The target is a Hint domain-containing protein from a Deltaproteobacteria bacterium.

Target sequence: MTTFARPPFAVARGTRRCMTGCLSGDSLIETVDGPLAIASLVGKSMPVLTRLPQHRIGFRLMTKTACAATGVPVVQVTFDNGQAVVVDRSHVFYAHGMVERPVESLRIDELLDTSFHFPAGYEFGRMDGSTEISAGGLRVQAIADAGTADVFTGIVNETGCYFATAGVLCKA

Starting nanobody, numbered sequentially along the chain: EVQLVESGGGQVETGGSLRLSCQASGSTSSIYMMAWFRQRPGKEREFVATIVVKDGETTYGSSVKGRFTISRDNAKSTVYLQMNSLKPEDTAVYYCYADKDGRESWGQGTQVTVSS

Backbone model:
Amino acid sequence: MTTFARPPFAVARGTRRCMTGCLSGDSLIETVDGPLAIASLVGKSMPVLTRLPQHRIGFRLMTKTACAATGVPVVQVTFDNGQAVVVDRSHVFYAHGMVERPVESLRIDELLDTSFHFPAGYEFGRMDGSTEISAGGLRVQAIADAGTADVFTGIVNETGCYFATAGVLCKA
Amino acid sequence: EVQLVESGGGQVETGGSLRLSCQASGSTSSIYMMAWFRQRPGKEREFVATIVVKDGETTYGSSVKGRFTISRDNAKSTVYLQMNSLKPEDTAVYYCYADKDGRESWGQGTQVTVSS
Repeated sequence: MTTFARPPFAVARGTRRCMTGCLSGDSLIETVDGPLAIASLVGKSMPVLTRLPQHRIGFRLMTKTACAATGVPVVQVTFDNGQAVVVDRSHVFYAHGMVERPVESLRIDELLDTSFHFPAGYEFGRMDGSTEISAGGLRVQAIADAGTADVFTGIVNETGCYFATAGVLCKA
Repeated sequence: EVQLVESGGGQVETGGSLRLSCQASGSTSSIYMMAWFRQRPGKEREFVATIVVKDGETTYGSSVKGRFTISRDNAKSTVYLQMNSLKPEDTAVYYCYADKDGRESWGQGTQVTVSS
């Protein structure tokens, strides 16, 4: 595993930049402490729900969470489970086969990869509500301009990805 | 598989202390993280504390930070929860948790009762 072969986002740059896309600060992500806003993780180390090899799901430490860019154009992506996330256009989801899919190339009705083995009884949003993922996948239902927002990301140990509480796998 | 056994629960007065232990057995060499959760009466299970095995990084729920300390004895595959300055609202069943490669394991739970 050569996770250190890629430069960290924002390292050695004059202005911080989101290399792989970012979430708006109030976007909820799945942590060991239930759903938490990504902006609330600034200055913290927090285990977040992530994809592991062989279709498994588990927790890995998210560190160095930061505001990667301020006041950038964002879109709201709504899924067929009724949930949504607000992201900048360079944010990356995963299509079938864990193929990276930037939001700017995302299509209505695109099926995002849901080939994960969730632990028995796991429910997204457990502490403040619930999000369901159908066995048939998570489909993009709508993409709409959502103005501008500050956007955030961090580093997720080993995997480089994490689940939003909306149920979608996001690249860190 | 990983089996988890909690011990150390009991009754204690407000302001008192307890130390919970959780012994992990079975295939323990690749556990990524161990944690404590609790279920207070009438409430859903909630996060208390976690420790990442590889580097010892700890995280605490906001209601217990500063009062509870999680620690681990690597040689014994045992995690501890030192609970100080206990309050009646800490009354709960406390569960040990381990994550090994996305496979969660839970203990049977140990009751902690804090009397006023």

All structures here are computed rather than measured, and each change in binding reflects how a prediction model scores that variant's interface.

## Variant 1: positions 32 and 101

With Tyr32→Phe + Asp101→Arg in the binder, predicted affinity is lower, and the model finds no reliable binding mode. In the starting design, Tyr32 of CDR1 rests against target Arg60 and hydrogen-bonds to the backbone of target Leu61. Phenylalanine keeps the ring but lacks the hydroxyl. In CDR3, Asp101 only grazes target Leu52 and Arg56, and an arginine there would bring like charges together. Either mutation could be responsible.

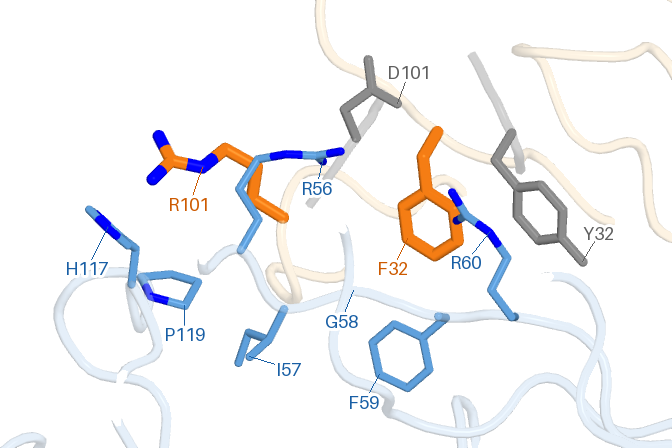
Tyr32→Phe + Asp101→Arg near target Arg56, Phe59 and Arg60, with old side chains in gray, new ones in orange and target residues in blue. Here and below, any dashes link polar atoms that lie close in one sampled model; the text follows the consensus of the predictions, so the two can differ.

## Variant 2: position 57

Glu57→Thr, in CDR2, is predicted to be strongly beneficial. The glutamate hydrogen-bonds to target Ser45 and lies against both Ser45 and Leu61, whereas threonine keeps only the Leu61 contact. Losing a hydrogen bond need not hurt: a small, uncharged residue may suit the neighborhood of a leucine better than a carboxylate, which is costly to strip of water.

This variant becomes the parent. In its model, binder Tyr32 also reaches target Asn157 and Glu158, and binder Asp99 forms a salt bridge with target Arg60.

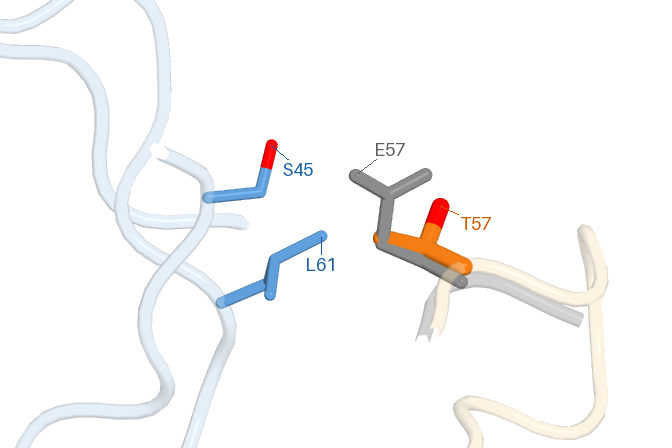
Glu57→Thr beside target Ser45 and Leu61.

## Variant 3: positions 32 and 99

Tyr32→Val + Asp99→Glu is far inferior to the parent by the score and cannot be placed on the target with confidence. Valine has neither the reach nor the polar group for tyrosine's hydrogen bonds to target Leu61 and Asn157. In CDR3, Asp99 binds target Arg60 and the Phe59 backbone, and glutamate retains its charge. Valine is the more drastic change, though this pair cannot establish the cause.

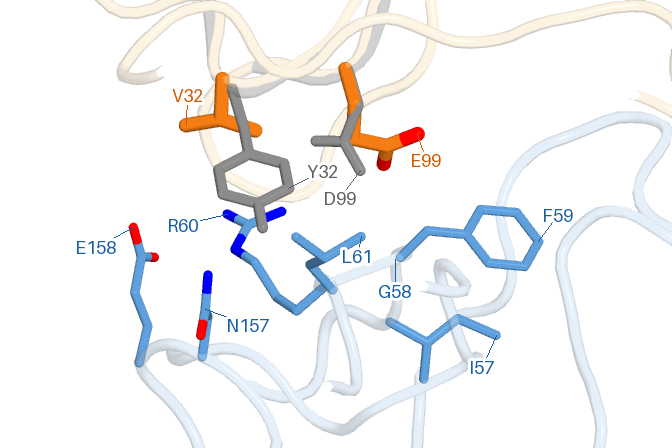
Tyr32→Val + Asp99→Glu laid onto the parent's pose, near target Phe59, Arg60, Leu61 and Asn157.

## Variant 4: position 102

Gly102→Leu, in CDR3, is predicted to destabilize the complex severely. Glycine only brushes target Leu52, Arg56 and Ile57, while leucine packs against the last two. Elsewhere, however, binder Tyr32 loses its hydrogen bond to target Asn157 and binder Asp99 loses its salt bridge to target Arg60. Binder Arg103 also moves away from the like charge of target Arg56, evidently without compensating. The added bulk, or the loss of glycine's flexibility, probably shifts the loop.

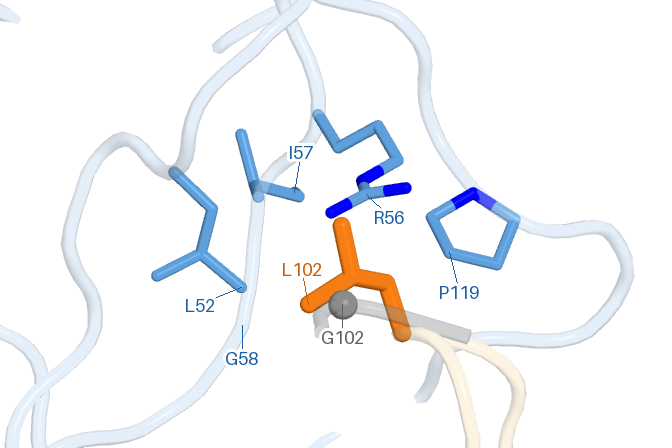
Gly102→Leu beside target Leu52, Arg56 and Ile57.

## Variant 5: position 32

Predicted affinity is much lower with Tyr32→Ile, and no dependable pose emerges. As a single mutation, this shows that position 32 matters in its own right. Isoleucine is hydrophobic, but it offers no flat ring to lay against target Arg60 and no hydroxyl for hydrogen bonding.

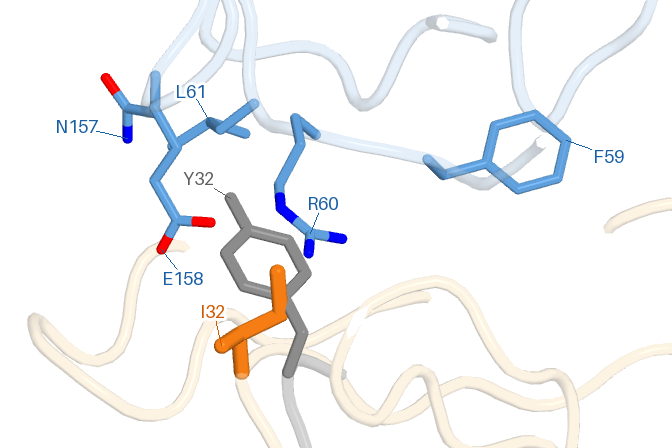
Tyr32→Ile near target Arg60, Leu61, Asn157 and Glu158.

## Variant 6: positions 101 and 104

Asp101→Tyr + Glu104→Trp, both in CDR3, is predicted to be neutral, so the parent stays. Tyrosine at 101 remains as peripheral as aspartate. Glu104 touches target Pro119 and hydrogen-bonds to the Ala120 backbone; tryptophan gives up that bond but spreads over target Gly58, Phe59, Pro119 and Tyr122. Binder Tyr32 meanwhile loses its bond to target Asn157. There is room for a ring at 104, although gains and losses here may cancel.

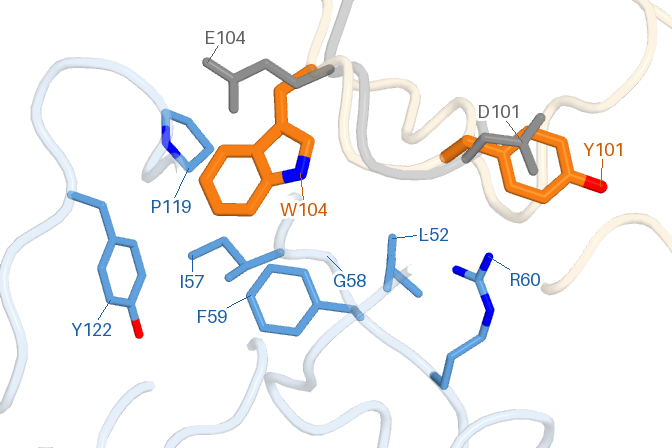
Asp101→Tyr + Glu104→Trp near target Gly58, Phe59, Pro119 and Tyr122.

## Variant 7: positions 32 and 104

The pair Tyr32→Trp + Glu104→Met is predicted to be highly deleterious and leaves the binding mode uncertain. Tryptophan is aromatic, but it is wider than tyrosine and carries its hydrogen-bond donor elsewhere, so it may miss the target Leu61 backbone. Methionine removes the carboxylate from beside target Ala120. The two effects cannot be separated.

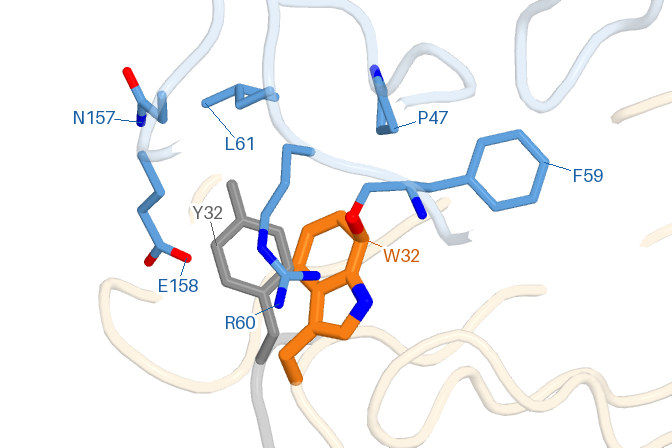
Tyr32→Trp near target Phe59, Arg60 and Leu61.

## Variant 8: positions 32 and 57

By the score, Tyr32→Phe + Thr57→Val is far inferior, with no trustworthy pose. Both mutations roughly preserve shape while removing a hydroxyl. Thr57 only packs against target Leu61, which valine could plausibly do too, whereas Tyr32 makes hydrogen bonds. Suspicion therefore falls mainly on the phenylalanine.

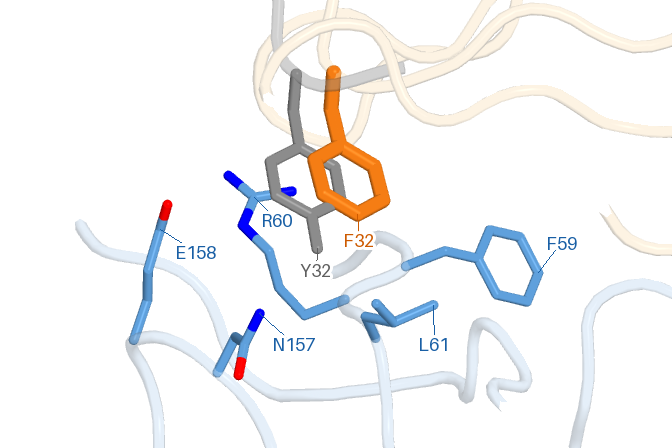
Tyr32→Phe near target Arg60, Leu61 and Asn157.

## Variant 9: positions 32 and 97

Tyr32→His + Tyr97→Glu lowers predicted affinity sharply, and the model cannot settle on a complex. Histidine can hydrogen-bond but may be too short to reach tyrosine's partners. Tyr97, at the base of CDR3, just skims target Phe59, and glutamate would put a charge next to that hydrophobic ring. Both changes could contribute.

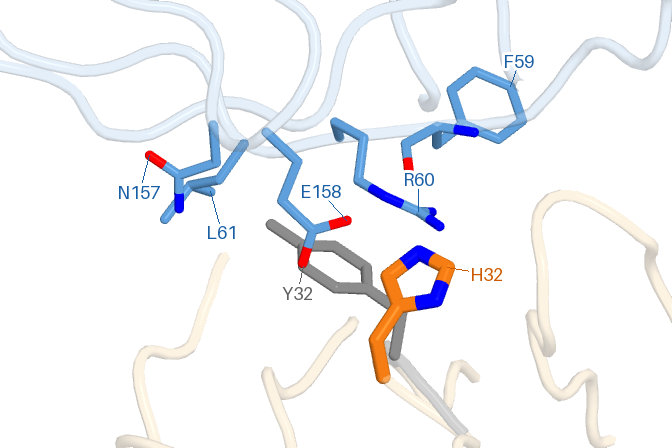
Tyr32→His laid onto the parent's pose, near target Phe59, Arg60 and Leu61.

## Variant 10: positions 32 and 104

Tyr32→Arg + Glu104→Met is predicted to destabilize the complex greatly, and the pose is again unreliable. Arginine might in principle pair with target Glu158, but it would also replace a neutral ring beside the positive target Arg60. Methionine's own effect stays unknown, since both of its appearances so far accompany the loss of Tyr32.

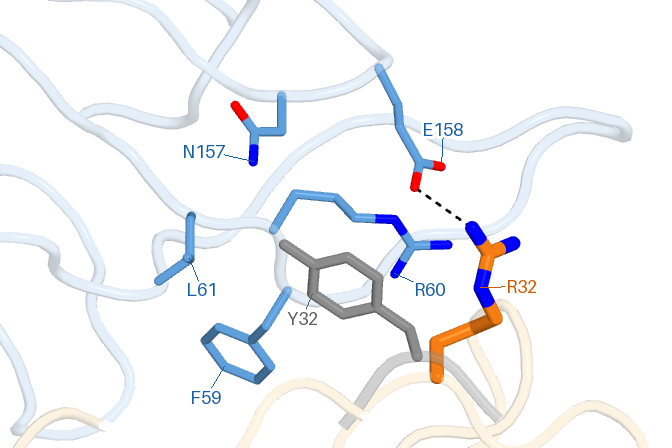
Tyr32→Arg near target Arg60, Leu61 and Glu158.

## Variant 11: position 32

On its own, Tyr32→Pro is predicted to be very deleterious, yielding no credible pose. Proline removes the ring and hydroxyl that engage target Arg60 and Leu61. It also restricts the backbone and could reshape CDR1.

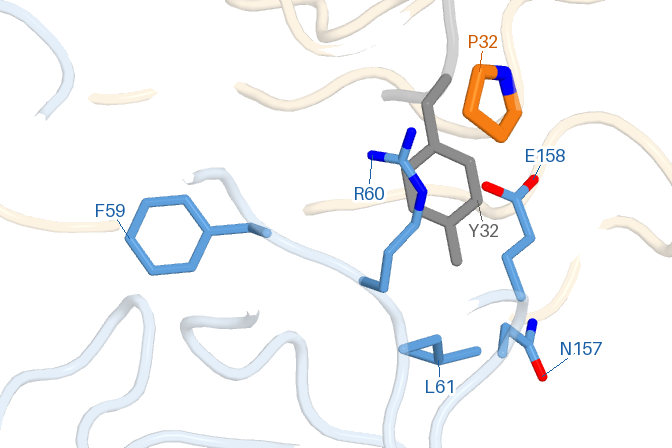
Tyr32→Pro near target Arg60, Leu61 and Asn157.

## Variant 12: position 33

For Met33→Val, predicted affinity is far lower and the binder's placement is uncertain. Met33, in CDR1, sits against target Pro47 and Phe59, a nonpolar patch. Valine is also nonpolar, so the likely problem is size: it may be too small to fill the space against Phe59.

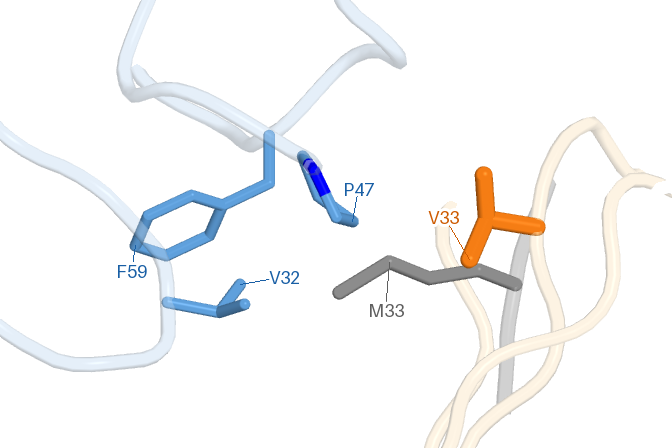
Met33→Val near target Val32, Pro47 and Phe59.

## Variant 13: positions 32 and 57

Tyr32→Glu + Thr57→Val ranks as far inferior by the score and gives no convincing complex. Glutamate could attract target Arg60, but it lacks the ring's packing surface and would also sit near the negative target Glu158. Valine at 57 is again paired with the loss of Tyr32, so its fit against target Leu61 cannot be judged.

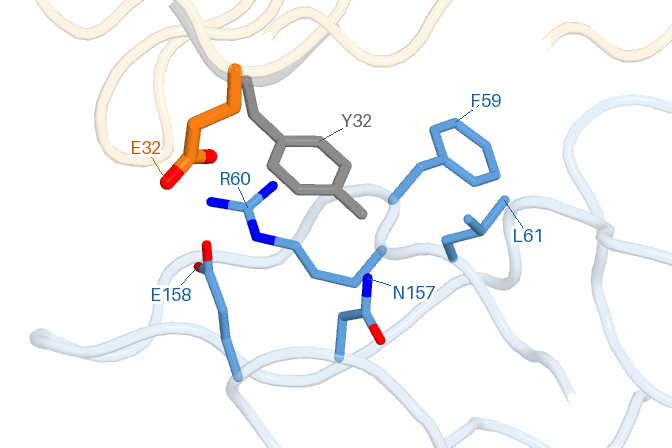
Tyr32→Glu laid onto the parent's pose, near target Arg60, Leu61 and Glu158.

## Variant 14: positions 97 and 99

Tyr97→Phe + Asp99→Glu is predicted to stabilize the complex and becomes the parent. Glu99 keeps both of aspartate's interactions, the hydrogen bond to the target Phe59 backbone and the salt bridge to Arg60. Phe97 has no consistent target contact, where tyrosine had a marginal one.

Binder Asp101 gains a backbone hydrogen bond to target Arg56, while binder Arg103 and Glu104 stop packing on Arg56 and Pro119, respectively. Binder Tyr32 loses its bond to target Asn157, which thus appears dispensable. CDR3 may be better seated, but neither mutation can take the credit alone. That Glu99 is tolerated here points to Val32 as the problem in variant 3.

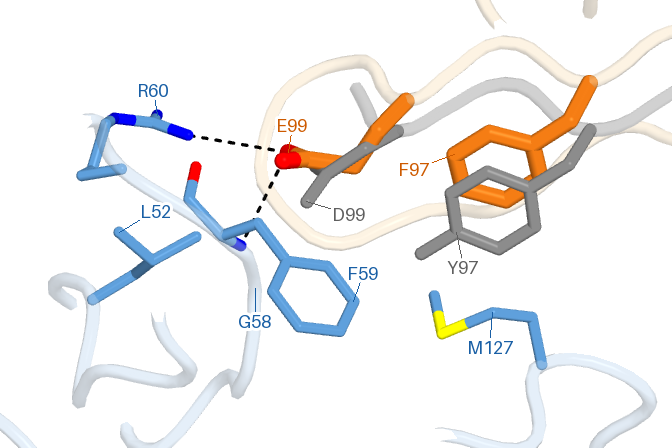
Tyr97→Phe + Asp99→Glu near target Gly58, Phe59 and Arg60.

## Variant 15: position 32

Against the new parent, Tyr32→Leu has much lower predicted affinity and no well-defined pose. Tyrosine's contacts are now just the packing on target Arg60 and the bond to the Leu61 backbone. Leucine's side chain cannot make that bond and is probably a poor substitute for the ring.

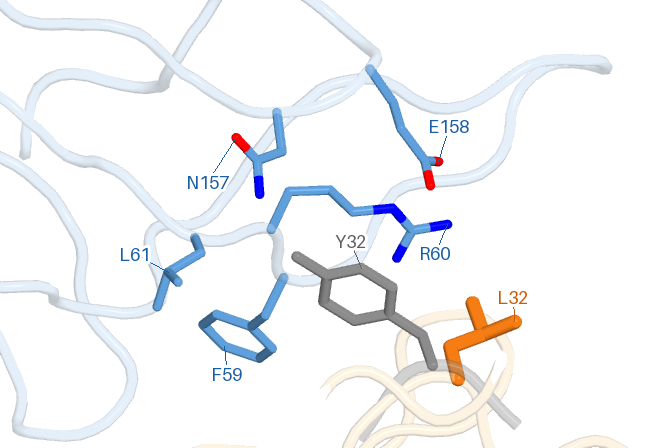
Tyr32→Leu near target Phe59, Arg60 and Leu61.

## Variant 16: positions 32 and 97

Tyr32→Phe + Phe97→Tyr is predicted to be strongly deleterious. This time there is a pose to inspect: Phe32 still packs on target Arg60, but the hydrogen bond to the Leu61 backbone is gone. Tyr97 again just skims target Phe59, and binder Asp101 loses its backbone bond to target Arg56. The result suggests that a ring at 32 is insufficient without the hydroxyl, though the reversion at 97 may share the cost.

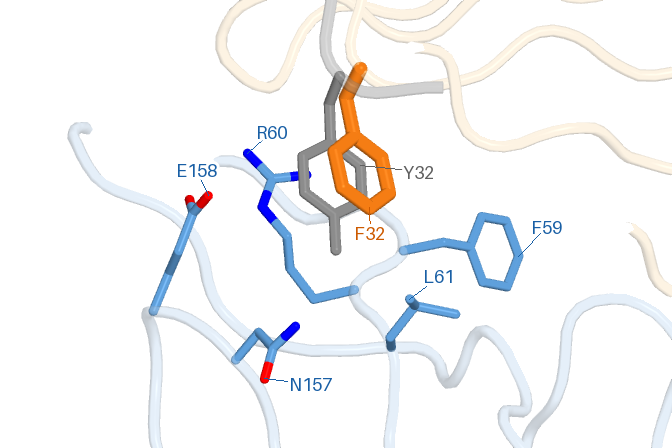
Tyr32→Phe near target Arg60 and Leu61.

## Variant 17: positions 32 and 99

With Tyr32→Val + Glu99→Thr, predicted affinity falls steeply and no pose is reliable. Valine forfeits tyrosine's ring and hydroxyl, and the short, neutral threonine cannot form a salt bridge. Target Arg60 would thus lose two partners at once.

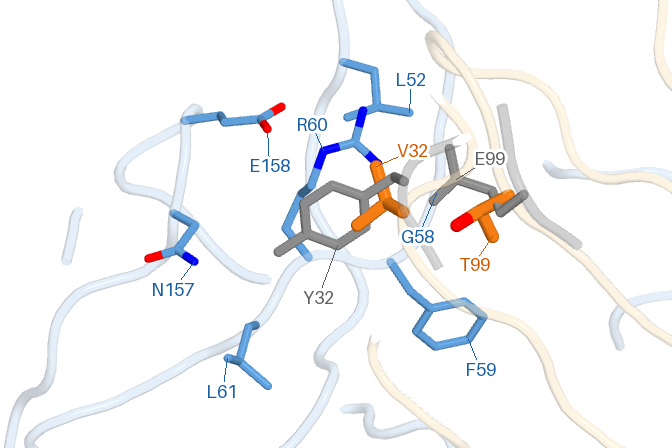
Tyr32→Val + Glu99→Thr near target Phe59, Arg60 and Leu61.

## Variant 18: positions 33 and 104

Met33→Ile + Glu104→Phe is superior to the parent by the score and is carried forward. Ile33 drops the contact with target Pro47 but stays on Phe59; its extra carbon may supply what valine lacked. Glu104 hardly reaches target Pro119 in the parent, whereas Phe104 nestles among target Gly58, Phe59, Pro119, Gly121, Tyr122 and Phe124, a largely nonpolar surface suited to a ring.

The framework joins in: binder Phe37 meets target Phe124, and binder Arg45 forms a salt bridge with target Glu123. Binder Glu99 also packs on target Gly58. Phe104 is the likelier source of the gain, but it is not tested alone, and the variant with tryptophan there was neutral.

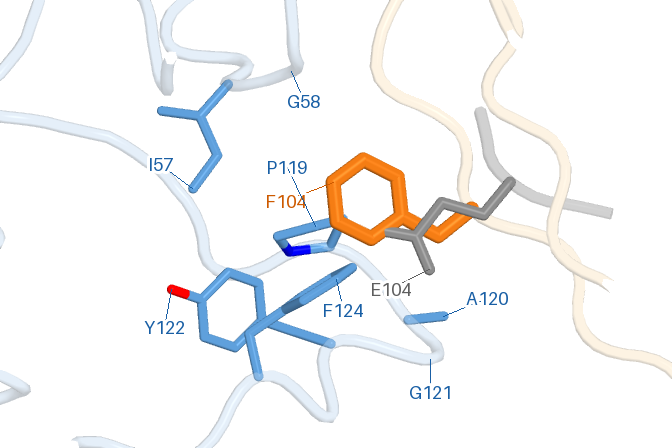
Glu104→Phe among target Gly58, Pro119, Gly121, Tyr122 and Phe124.

## The final design and what the target favors

Variant 18 is the best design overall, carrying Met33→Ile + Glu57→Thr + Tyr97→Phe + Asp99→Glu + Glu104→Phe. Its interface is modelled with confidence, and its predicted affinity is far higher than that of the starting nanobody.

Final sequence: EVQLVESGGGQVETGGSLRLSCQASGSTSSIYIMAWFRQRPGKEREFVATIVVKDGTTTYGSSVKGRFTISRDNAKSTVYLQMNSLKPEDTAVYYCFAEKDGRFSWGQGTQVTVSS

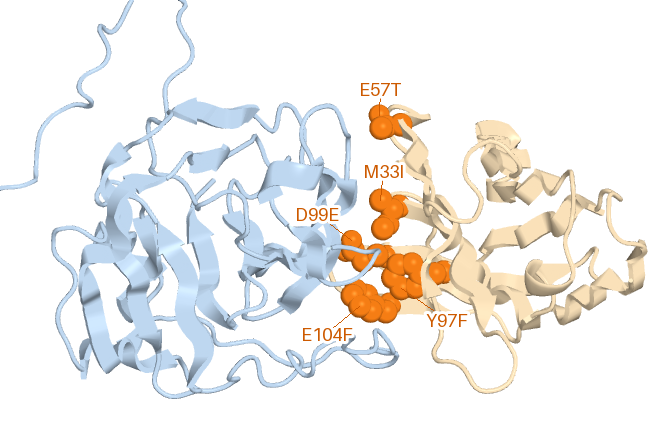
The final complex, with the target in pale blue, the binder in pale orange and side chains that differ from the start as orange spheres.

The predictions favor a binder that grips the target strand from Arg56 to Leu61. Binder position 32 calls for tyrosine, with its ring on target Phe59 and Arg60 and a hydrogen bond to the Leu61 backbone. Position 99 suits an acidic residue that pairs with Arg60 and bonds to the Phe59 backbone. Beside Leu61, the small, neutral threonine at 57 is clearly preferred to glutamate.

Around target Phe59, the models favor nonpolar side chains: isoleucine or methionine at 33, and phenylalanines at 97 and 104 that also reach target Phe124, though those two appear only in paired mutations. At the edges, binder Phe47, Thr50 and Thr59 cover target Val32, Asp33 and Ser45 to Pro47, while binder Phe37, Arg45 and Trp106 engage the target from Gly121 to Phe124.

The predictions argue against replacing Tyr32, even with another aromatic residue, against shrinking position 33 to valine, and against putting a bulky residue such as leucine in place of Gly102.